# Mutating a nanobody against glutamate racemase

The target is glutamate racemase from Vibrio vulnificus.

Target sequence: MESSNQPNVLIFDSGVGGLSVFQEINKRLPEVNYYYLFDNQAYPYGELSQETLLARVEALVVKMTQQFAIDLVVIACNTASTIVLPTLRAKLPIPVVGVVPAIKPASLLANRAVGLIATPATVTRQYTHDLIRDFAHEKEVELLGSTRLVDIAEEKLRGRQVDQQELAMILKPMKHKVDVAVLGCTHFPLLKEEIQQVLGDEIILVDSGEAIARRVQSLLHQLSPQSTKTPWRIFSTAQPWDEAALNGSLKTMGFNAIELYPL

Starting nanobody (binder), numbered sequentially: QVQLVESGGGLVQPGGRLRLSCAASGFTFRLFSMQWYRQSPGTERELVAAILSSGITIDYGDSVKGRFTISRDNAKTTVYLEMNSLKPEDTATYYCSASDFDGSYWGRGTQVTVSS

In silico complex, binder last:
Amino acid sequence: MESSNQPNVLIFDSGVGGLSVFQEINKRLPEVNYYYLFDNQAYPYGELSQETLLARVEALVVKMTQQFAIDLVVIACNTASTIVLPTLRAKLPIPVVGVVPAIKPASLLANRAVGLIATPATVTRQYTHDLIRDFAHEKEVELLGSTRLVDIAEEKLRGRQVDQQELAMILKPMKHKVDVAVLGCTHFPLLKEEIQQVLGDEIILVDSGEAIARRVQSLLHQLSPQSTKTPWRIFSTAQPWDEAALNGSLKTMGFNAIELYPL
Amino acid sequence: QVQLVESGGGLVQPGGRLRLSCAASGFTFRLFSMQWYRQSPGTERELVAAILSSGITIDYGDSVKGRFTISRDNAKTTVYLEMNSLKPEDTATYYCSASDFDGSYWGRGTQVTVSS
Repeated sequence: MESSNQPNVLIFDSGVGGLSVFQEINKRLPEVNYYYLFDNQAYPYGELSQETLLARVEALVVKMTQQFAIDLVVIACNTASTIVLPTLRAKLPIPVVGVVPAIKPASLLANRAVGLIATPATVTRQYTHDLIRDFAHEKEVELLGSTRLVDIAEEKLRGRQVDQQELAMILKPMKHKVDVAVLGCTHFPLLKEEIQQVLGDEIILVDSGEAIARRVQSLLHQLSPQSTKTPWRIFSTAQPWDEAALNGSLKTMGFNAIELYPL
Repeated sequence: QVQLVESGGGLVQPGGRLRLSCAASGFTFRLFSMQWYRQSPGTERELVAAILSSGITIDYGDSVKGRFTISRDNAKTTVYLEMNSLKPEDTATYYCSASDFDGSYWGRGTQVTVSS
């Protein structure tokens, strides 16, 4: 059992993109004991029915919270966050925080034009268009959906170099067209430096990580600070590809090697 | 500021029906998931039904299955709970809730009493 003075936070995602959310929370709250769980067995979540997605996330998160003394859950998946929050909040006696593309803050920063860089599923989802309608209707909005950007972030986490020419071709629709670009997938902040380099220094990149970190901080009752208790733990529902390389990156972030956590 | 105002509660005989309404304001209604909870004295508040921003509905109690239906009207920013075949055990305070990625907002509740 971990110290009662150190809050236990579960970060859940379908993949490892939620590590970008972890990094933002850890920057603000380094005294937290982190648990990361990703549902590799059912990855990618964008292809699941809503019923299957809900059932899987509920089962995994409830099981993890029963096994460990979790004080707060972060659902670091945009797709899952639009579906699972009412059910999880009803079943769990602890706070549950989700994620959403940062269109509202981006619109407030932009003088003329906002870009949304996301997965194709996010770009086409009515929820996204409703966000744009309500918070960015006065601005020009450029949408870019890319599955390949997700793959590039996954490759980077496994030590692969980002091909800047390939990235430039993917991001071409955004270049010189927007003042502010939203990184609307949790994978994309992992590529933030490369995306910035391609789009230019004049474009402000916005993601949800800092806002989520502030919300997590406000929800936690911090007890007396304790020494950092690394390594933190990370779980996957199935063995991820190139696990050895991925474990290398995870170690530098303060995690143990991935533990299997089958549903 | 966010307001959720429930109405439509009251006293009804067993086997009767009621329609609860929750008028919402102060937030972008179509982006929120809406829920109905209930609570009897001495018990924990329980989720009865949810309707997601997508329009998908979820029922949460074997005791209400097939009897209660949640719906929403985004133009009127209102969520409804149609309650049929009411039983004395449905007696409770019913709360409207709205939730997004950050958390939840709550109404003050409306009383439903099922008694002969």

Every structure and outcome here comes from computational prediction rather than experiment.

## Trial 1: L52->V and I56->V

Set against the starting design, our first template, the L52->V, I56->V variant is predicted to bind far more weakly. In the template's CDR2, L52 rests against target I83 and P86, and I56 against target Q50. Valine shortens both side chains, and the variant has no reliable docked position. Lost reach is a plausible cause, but the two mutations cannot be separated here.

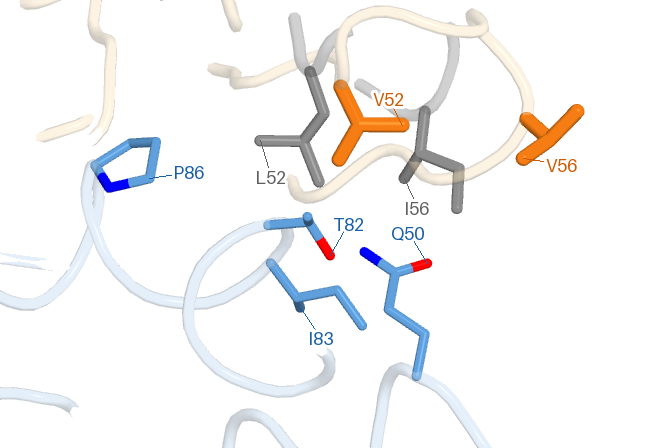
L52->V and I56->V near target Q50, I83 and P86, with old side chains gray, new ones orange and target residues blue. Dashes in these pictures mark polar contacts in a single prediction; the text counts only contacts that most of the models share.

## Trial 2: S99->D

Once S99->D is made, the predicted interaction with the target is strengthened. This CDR3 serine only grazes target P86 and R89, whereas aspartate lies against R89 and forms a salt bridge with it. A short acidic side chain appears to suit the space beside this positive charge. The variant becomes the template.

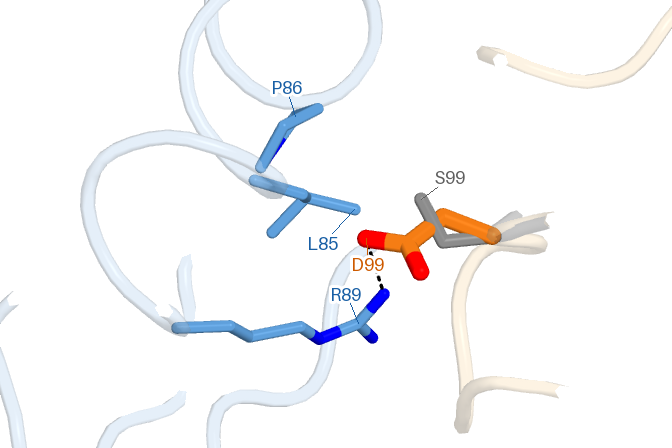
S99->D beside target L85, P86 and R89.

## Trial 3: D102->F

The expected effect of D102->F is to weaken binding. In CDR3, D102 contacts target R215 and hydrogen-bonds to it through the backbone. Phenylalanine keeps both interactions and also reaches target V97, but it removes a negative charge near the arginine, which may outweigh the added packing. The template keeps D102.

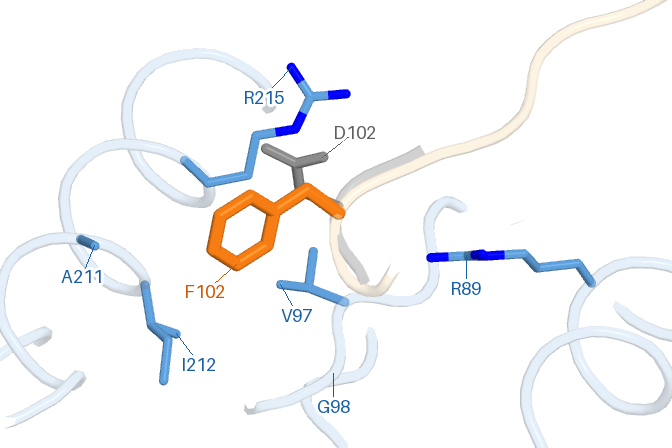
D102->F near target V97 and R215.

## Trial 4: F101->P

Compared with the template, the F101->P variant has far inferior predicted binding. F101 in CDR3 nestles against target S81, T82, G98, V99, V100 and Y127, while its backbone hydrogen-bonds to target R89 and the backbone of G98. With proline, the model finds no convincing complex. Losing the broad aromatic ring and constraining the loop could both contribute, and F101 stays.

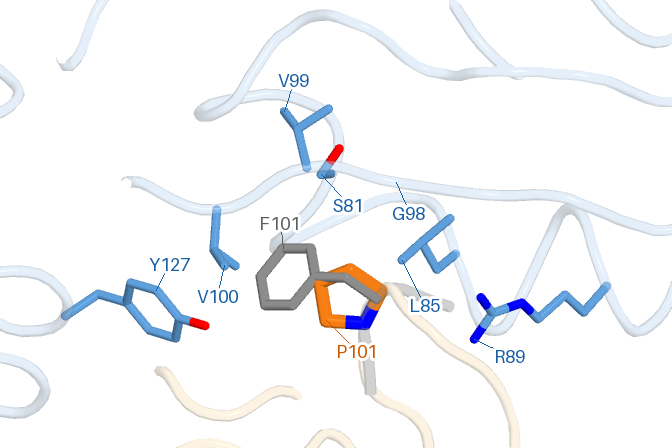
F101->P among target R89, G98, V99, V100 and Y127.

## Trial 5: G103->Y

With G103->Y in place, the modelled interaction is severely undermined. The backbone of this CDR3 glycine hydrogen-bonds to target R89, while the tyrosine variant cannot be placed with confidence. Glycine permits close approaches and unusual backbone angles, either of which a bulky ring might prevent. The mutation is discarded.

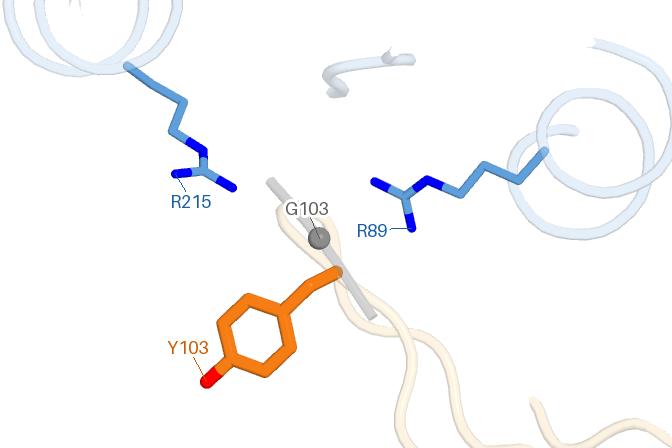
G103->Y near target R89 and R215.

## Trial 6: R30->K and I56->V

Together, R30->K and I56->V are predicted to weaken binding. In CDR1, lysine preserves the arginine's salt bridge to target D134 and its unfavorable proximity to positively charged R133, but its packing shifts from R133 to target D130. Binder V56 still touches target Q50. These modest differences do not clearly explain the loss, and neither mutation is kept.

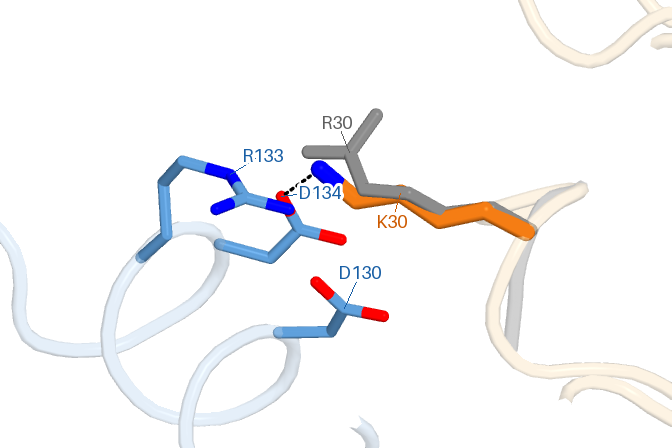
R30->K beside target D130, R133 and D134.

## Trial 7: R30->N and D99->W

The R30->N, D99->W variant proves far inferior to the template in computed binding. Binder R30 pairs with target D134, and binder D99 with target R89. Neither neutral replacement can form a salt bridge, and tryptophan adds considerable bulk. No dependable binding arrangement emerges to show which change matters more, and the template stands.

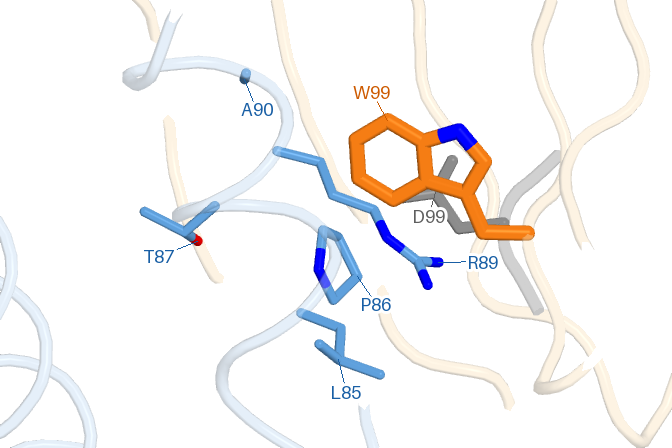
D99->W near target P86, R89 and A90.

## Trial 8: Q35->I and D99->E

Once Q35->I and D99->E are introduced, the predicted interaction is greatly weakened. Q35 in CDR1 lies against target P86, and isoleucine makes this position branched and nonpolar. Glutamate retains the charge that pairs with target R89 but extends it by one carbon. Either change could spoil the fit, although the variant's placement is too uncertain to tell. Both are dropped.

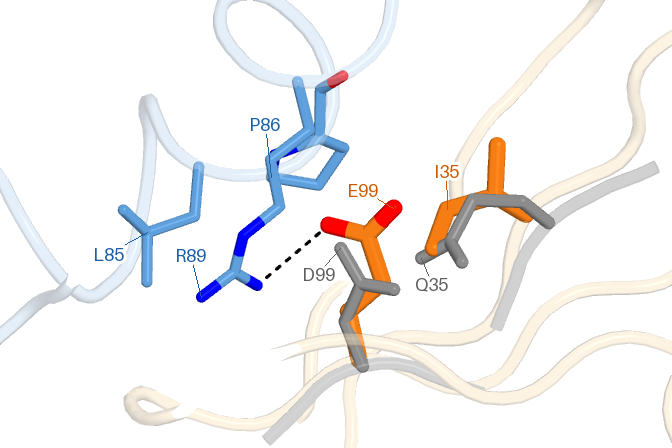
D99->E and Q35->I around target L85, P86 and R89.

## Trial 9: I56->N

What I56->N does to predicted binding is strengthen it. Isoleucine can only rest against target Q50, while asparagine maintains the contact and adds a hydrogen bond. Both asparagine and glutamine end in amides that donate and accept such bonds, so this polar match probably explains the gain. The variant is the new template.

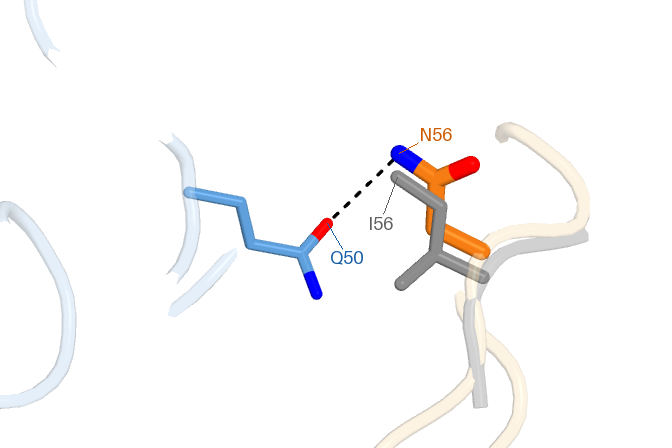
I56->N next to target Q50.

## Trial 10: S33->T and L52->R

Set against the template, the S33->T, L52->R variant is expected to bind far less well. S33 in CDR1 just brushes target P86, and binder L52 covers target I83 and P86. Threonine adds a methyl group, while arginine brings a long, charged side chain to a nonpolar patch. That mismatch is plausible but unproven, since the mutations come together and yield no trustworthy complex. Neither is retained.

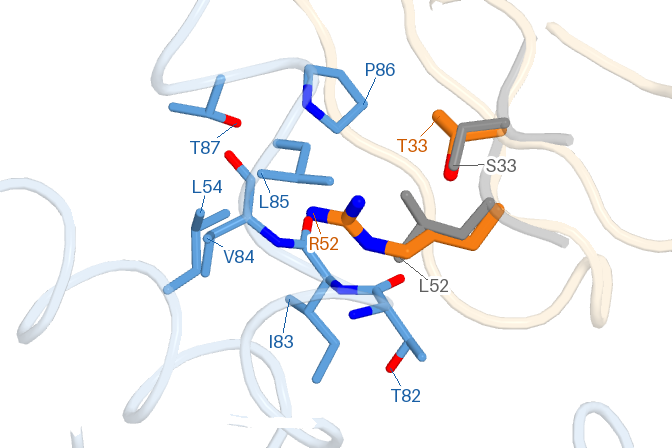
L52->R and S33->T near target I83 and P86, with the variant superimposed on the earlier design's pose.

## Trial 11: S53->T and D99->S

After S53->T and D99->S, the modelled interaction remains about as strong as the template's. In CDR2, T53 touches target Y127 just as serine does. Binder S99 gives up the salt bridge and hardly meets target R89, while binder A50 gains contact with target P86. Threonine or the new contact may compensate, or the salt bridge may matter less in this setting. The template is unchanged.

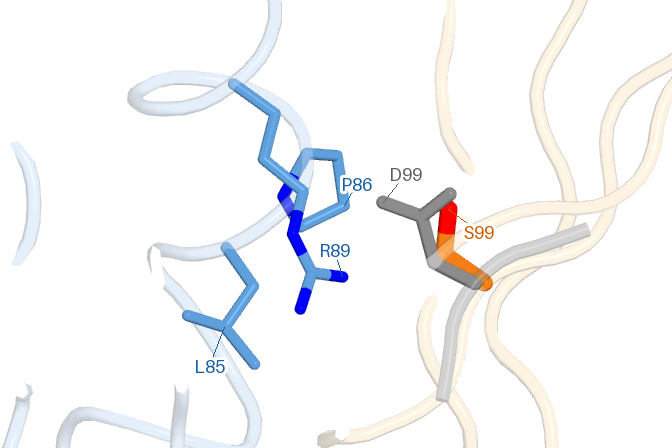
D99->S beside target L85, P86 and R89.

## Trial 12: S53->T and D100->Y

The predicted effect of S53->T with D100->Y is to strengthen binding. Binder T53 again contacts target Y127, and Y100 in CDR3 preserves the aspartate's backbone hydrogen bond to target R89. The new interaction lies elsewhere, in a hydrogen bond from the backbone of binder L31 to target Y127. This suggests a small adjustment of the loops, which cannot be assigned to either mutation alone. Both enter the template.

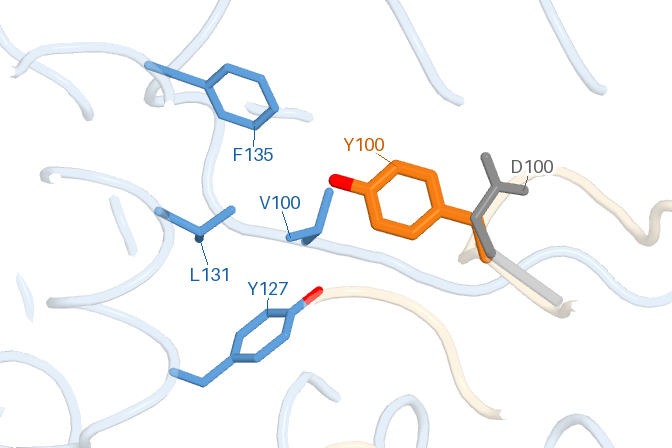
D100->Y near target V100, Y127, L131 and F135.

## Trial 13: F101->P

Against this updated template, the F101->P variant is predicted to bind more weakly. This time a complex forms in the model, with proline retaining the backbone hydrogen bonds to target R89 and G98 and the contacts along target G98 to V100. However, binder L31 loses its hydrogen bond to target Y127. The smaller ring may fill the site less well and support the neighboring loop less effectively, so F101 remains.

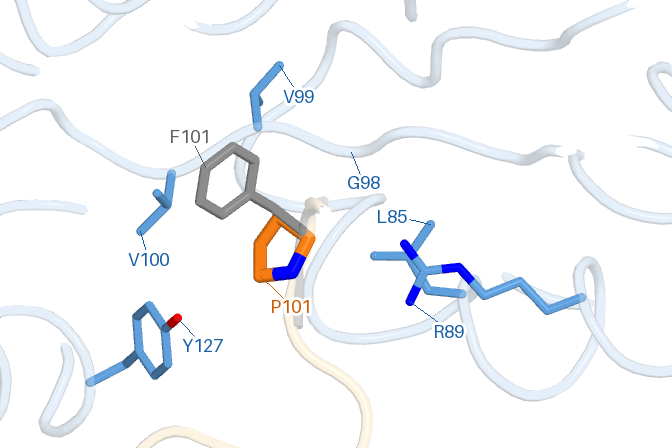
F101->P against target R89, G98, V99, V100 and Y127.

## Trial 14: D102->F

When D102->F is made in the current template, the computed interaction is undermined. Phenylalanine keeps the contact and backbone hydrogen bond with target R215 and spreads onto target V97, A211 and I212. As in trial 3, extra nonpolar contact brings no benefit, suggesting that a small acidic residue better suits the arginine's surroundings. D102 is retained.

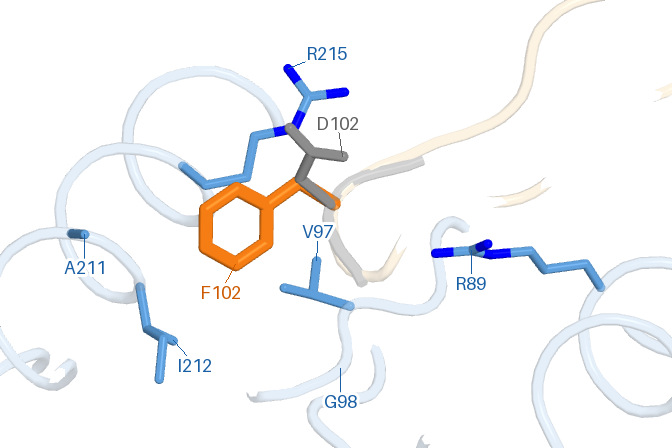
D102->F among target V97, A211, I212 and R215.

## Trial 15: D99->T

D99->T is predicted to weaken binding sharply. Threonine cannot reproduce the salt bridge to target R89, and the variant has no well-defined position on the target. Lost charge is unlikely to be the whole explanation, because neutral serine is tolerated in trial 11. Threonine's branch close to the backbone may crowd the site or distort CDR3. The template keeps D99.

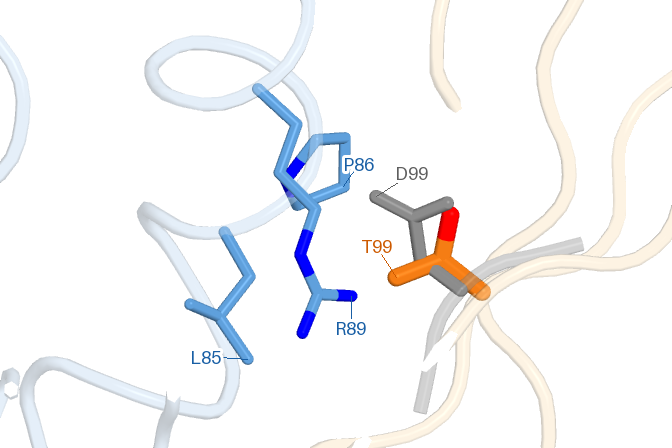
D99->T beside target L85, P86 and R89.

## Trial 16: I58->V

The I58->V variant, set against the template, shows far inferior modelled binding. I58 in CDR2 reaches target L54, but valine, one carbon shorter, makes no consistent target contact. The binder's framework residue Y60 also loses its packing and hydrogen bond with target T87. Isoleucine thus appears to hold this side of the nanobody in place, and the mutation is rejected.

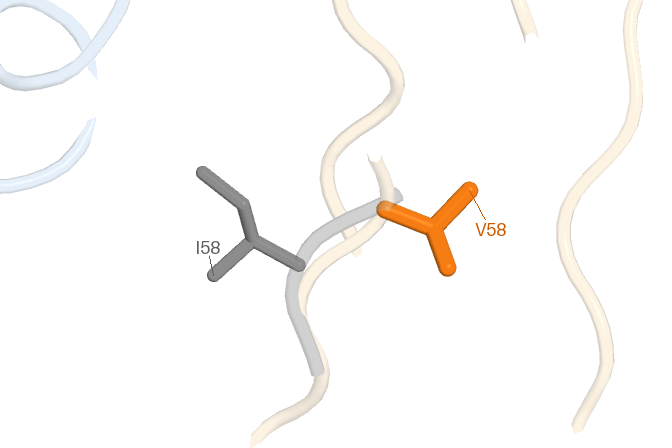
I58->V, with the old binder superimposed on the new pose and no target residue near enough to draw.

## The resulting design

The best design overall comes from trial 12 and carries S53->T, I56->N, S99->D and D100->Y. Its interface is modelled with confidence, and its predicted binding is far better than the starting nanobody's.

Final sequence: QVQLVESGGGLVQPGGRLRLSCAASGFTFRLFSMQWYRQSPGTERELVAAILTSGNTIDYGDSVKGRFTISRDNAKTTVYLEMNSLKPEDTATYYCSADYFDGSYWGRGTQVTVSS

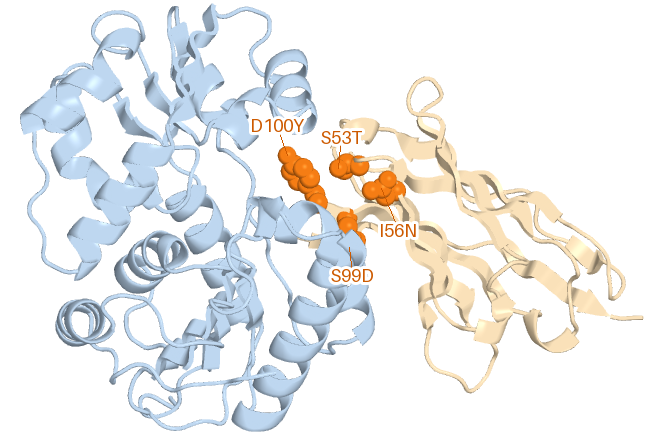
The final complex, with the target pale blue, the binder pale orange and side chains that differ from the start as orange spheres.

## What the predictions favor

The predictions favor a CDR3 fitted closely around target R89, which hydrogen-bonds to the binder backbone at positions 100, 101 and 103. The preferred side chains are aspartate at 99 to pair with R89, phenylalanine at 101 against target G98 to V100, aspartate at 102 beside target R215, and glycine at 103.

In CDR2, they favor an amide at 56 for target Q50 and nonpolar residues with enough reach: I58 for target L54 and, less certainly, L52 for target I83. Framework Y60 adds a hydrogen bond to target T87, while R30 and L31 in CDR1 meet the target helix bearing Y127 and D130. Binder T53 and Y100 are supported as a pair.

The substitutions to avoid in the binder are threonine at 99, proline at 101, aromatic bulk at 102 or 103, and a shortened side chain at 58. On this target, matching shape and polarity appears to count for more than simply adding contact.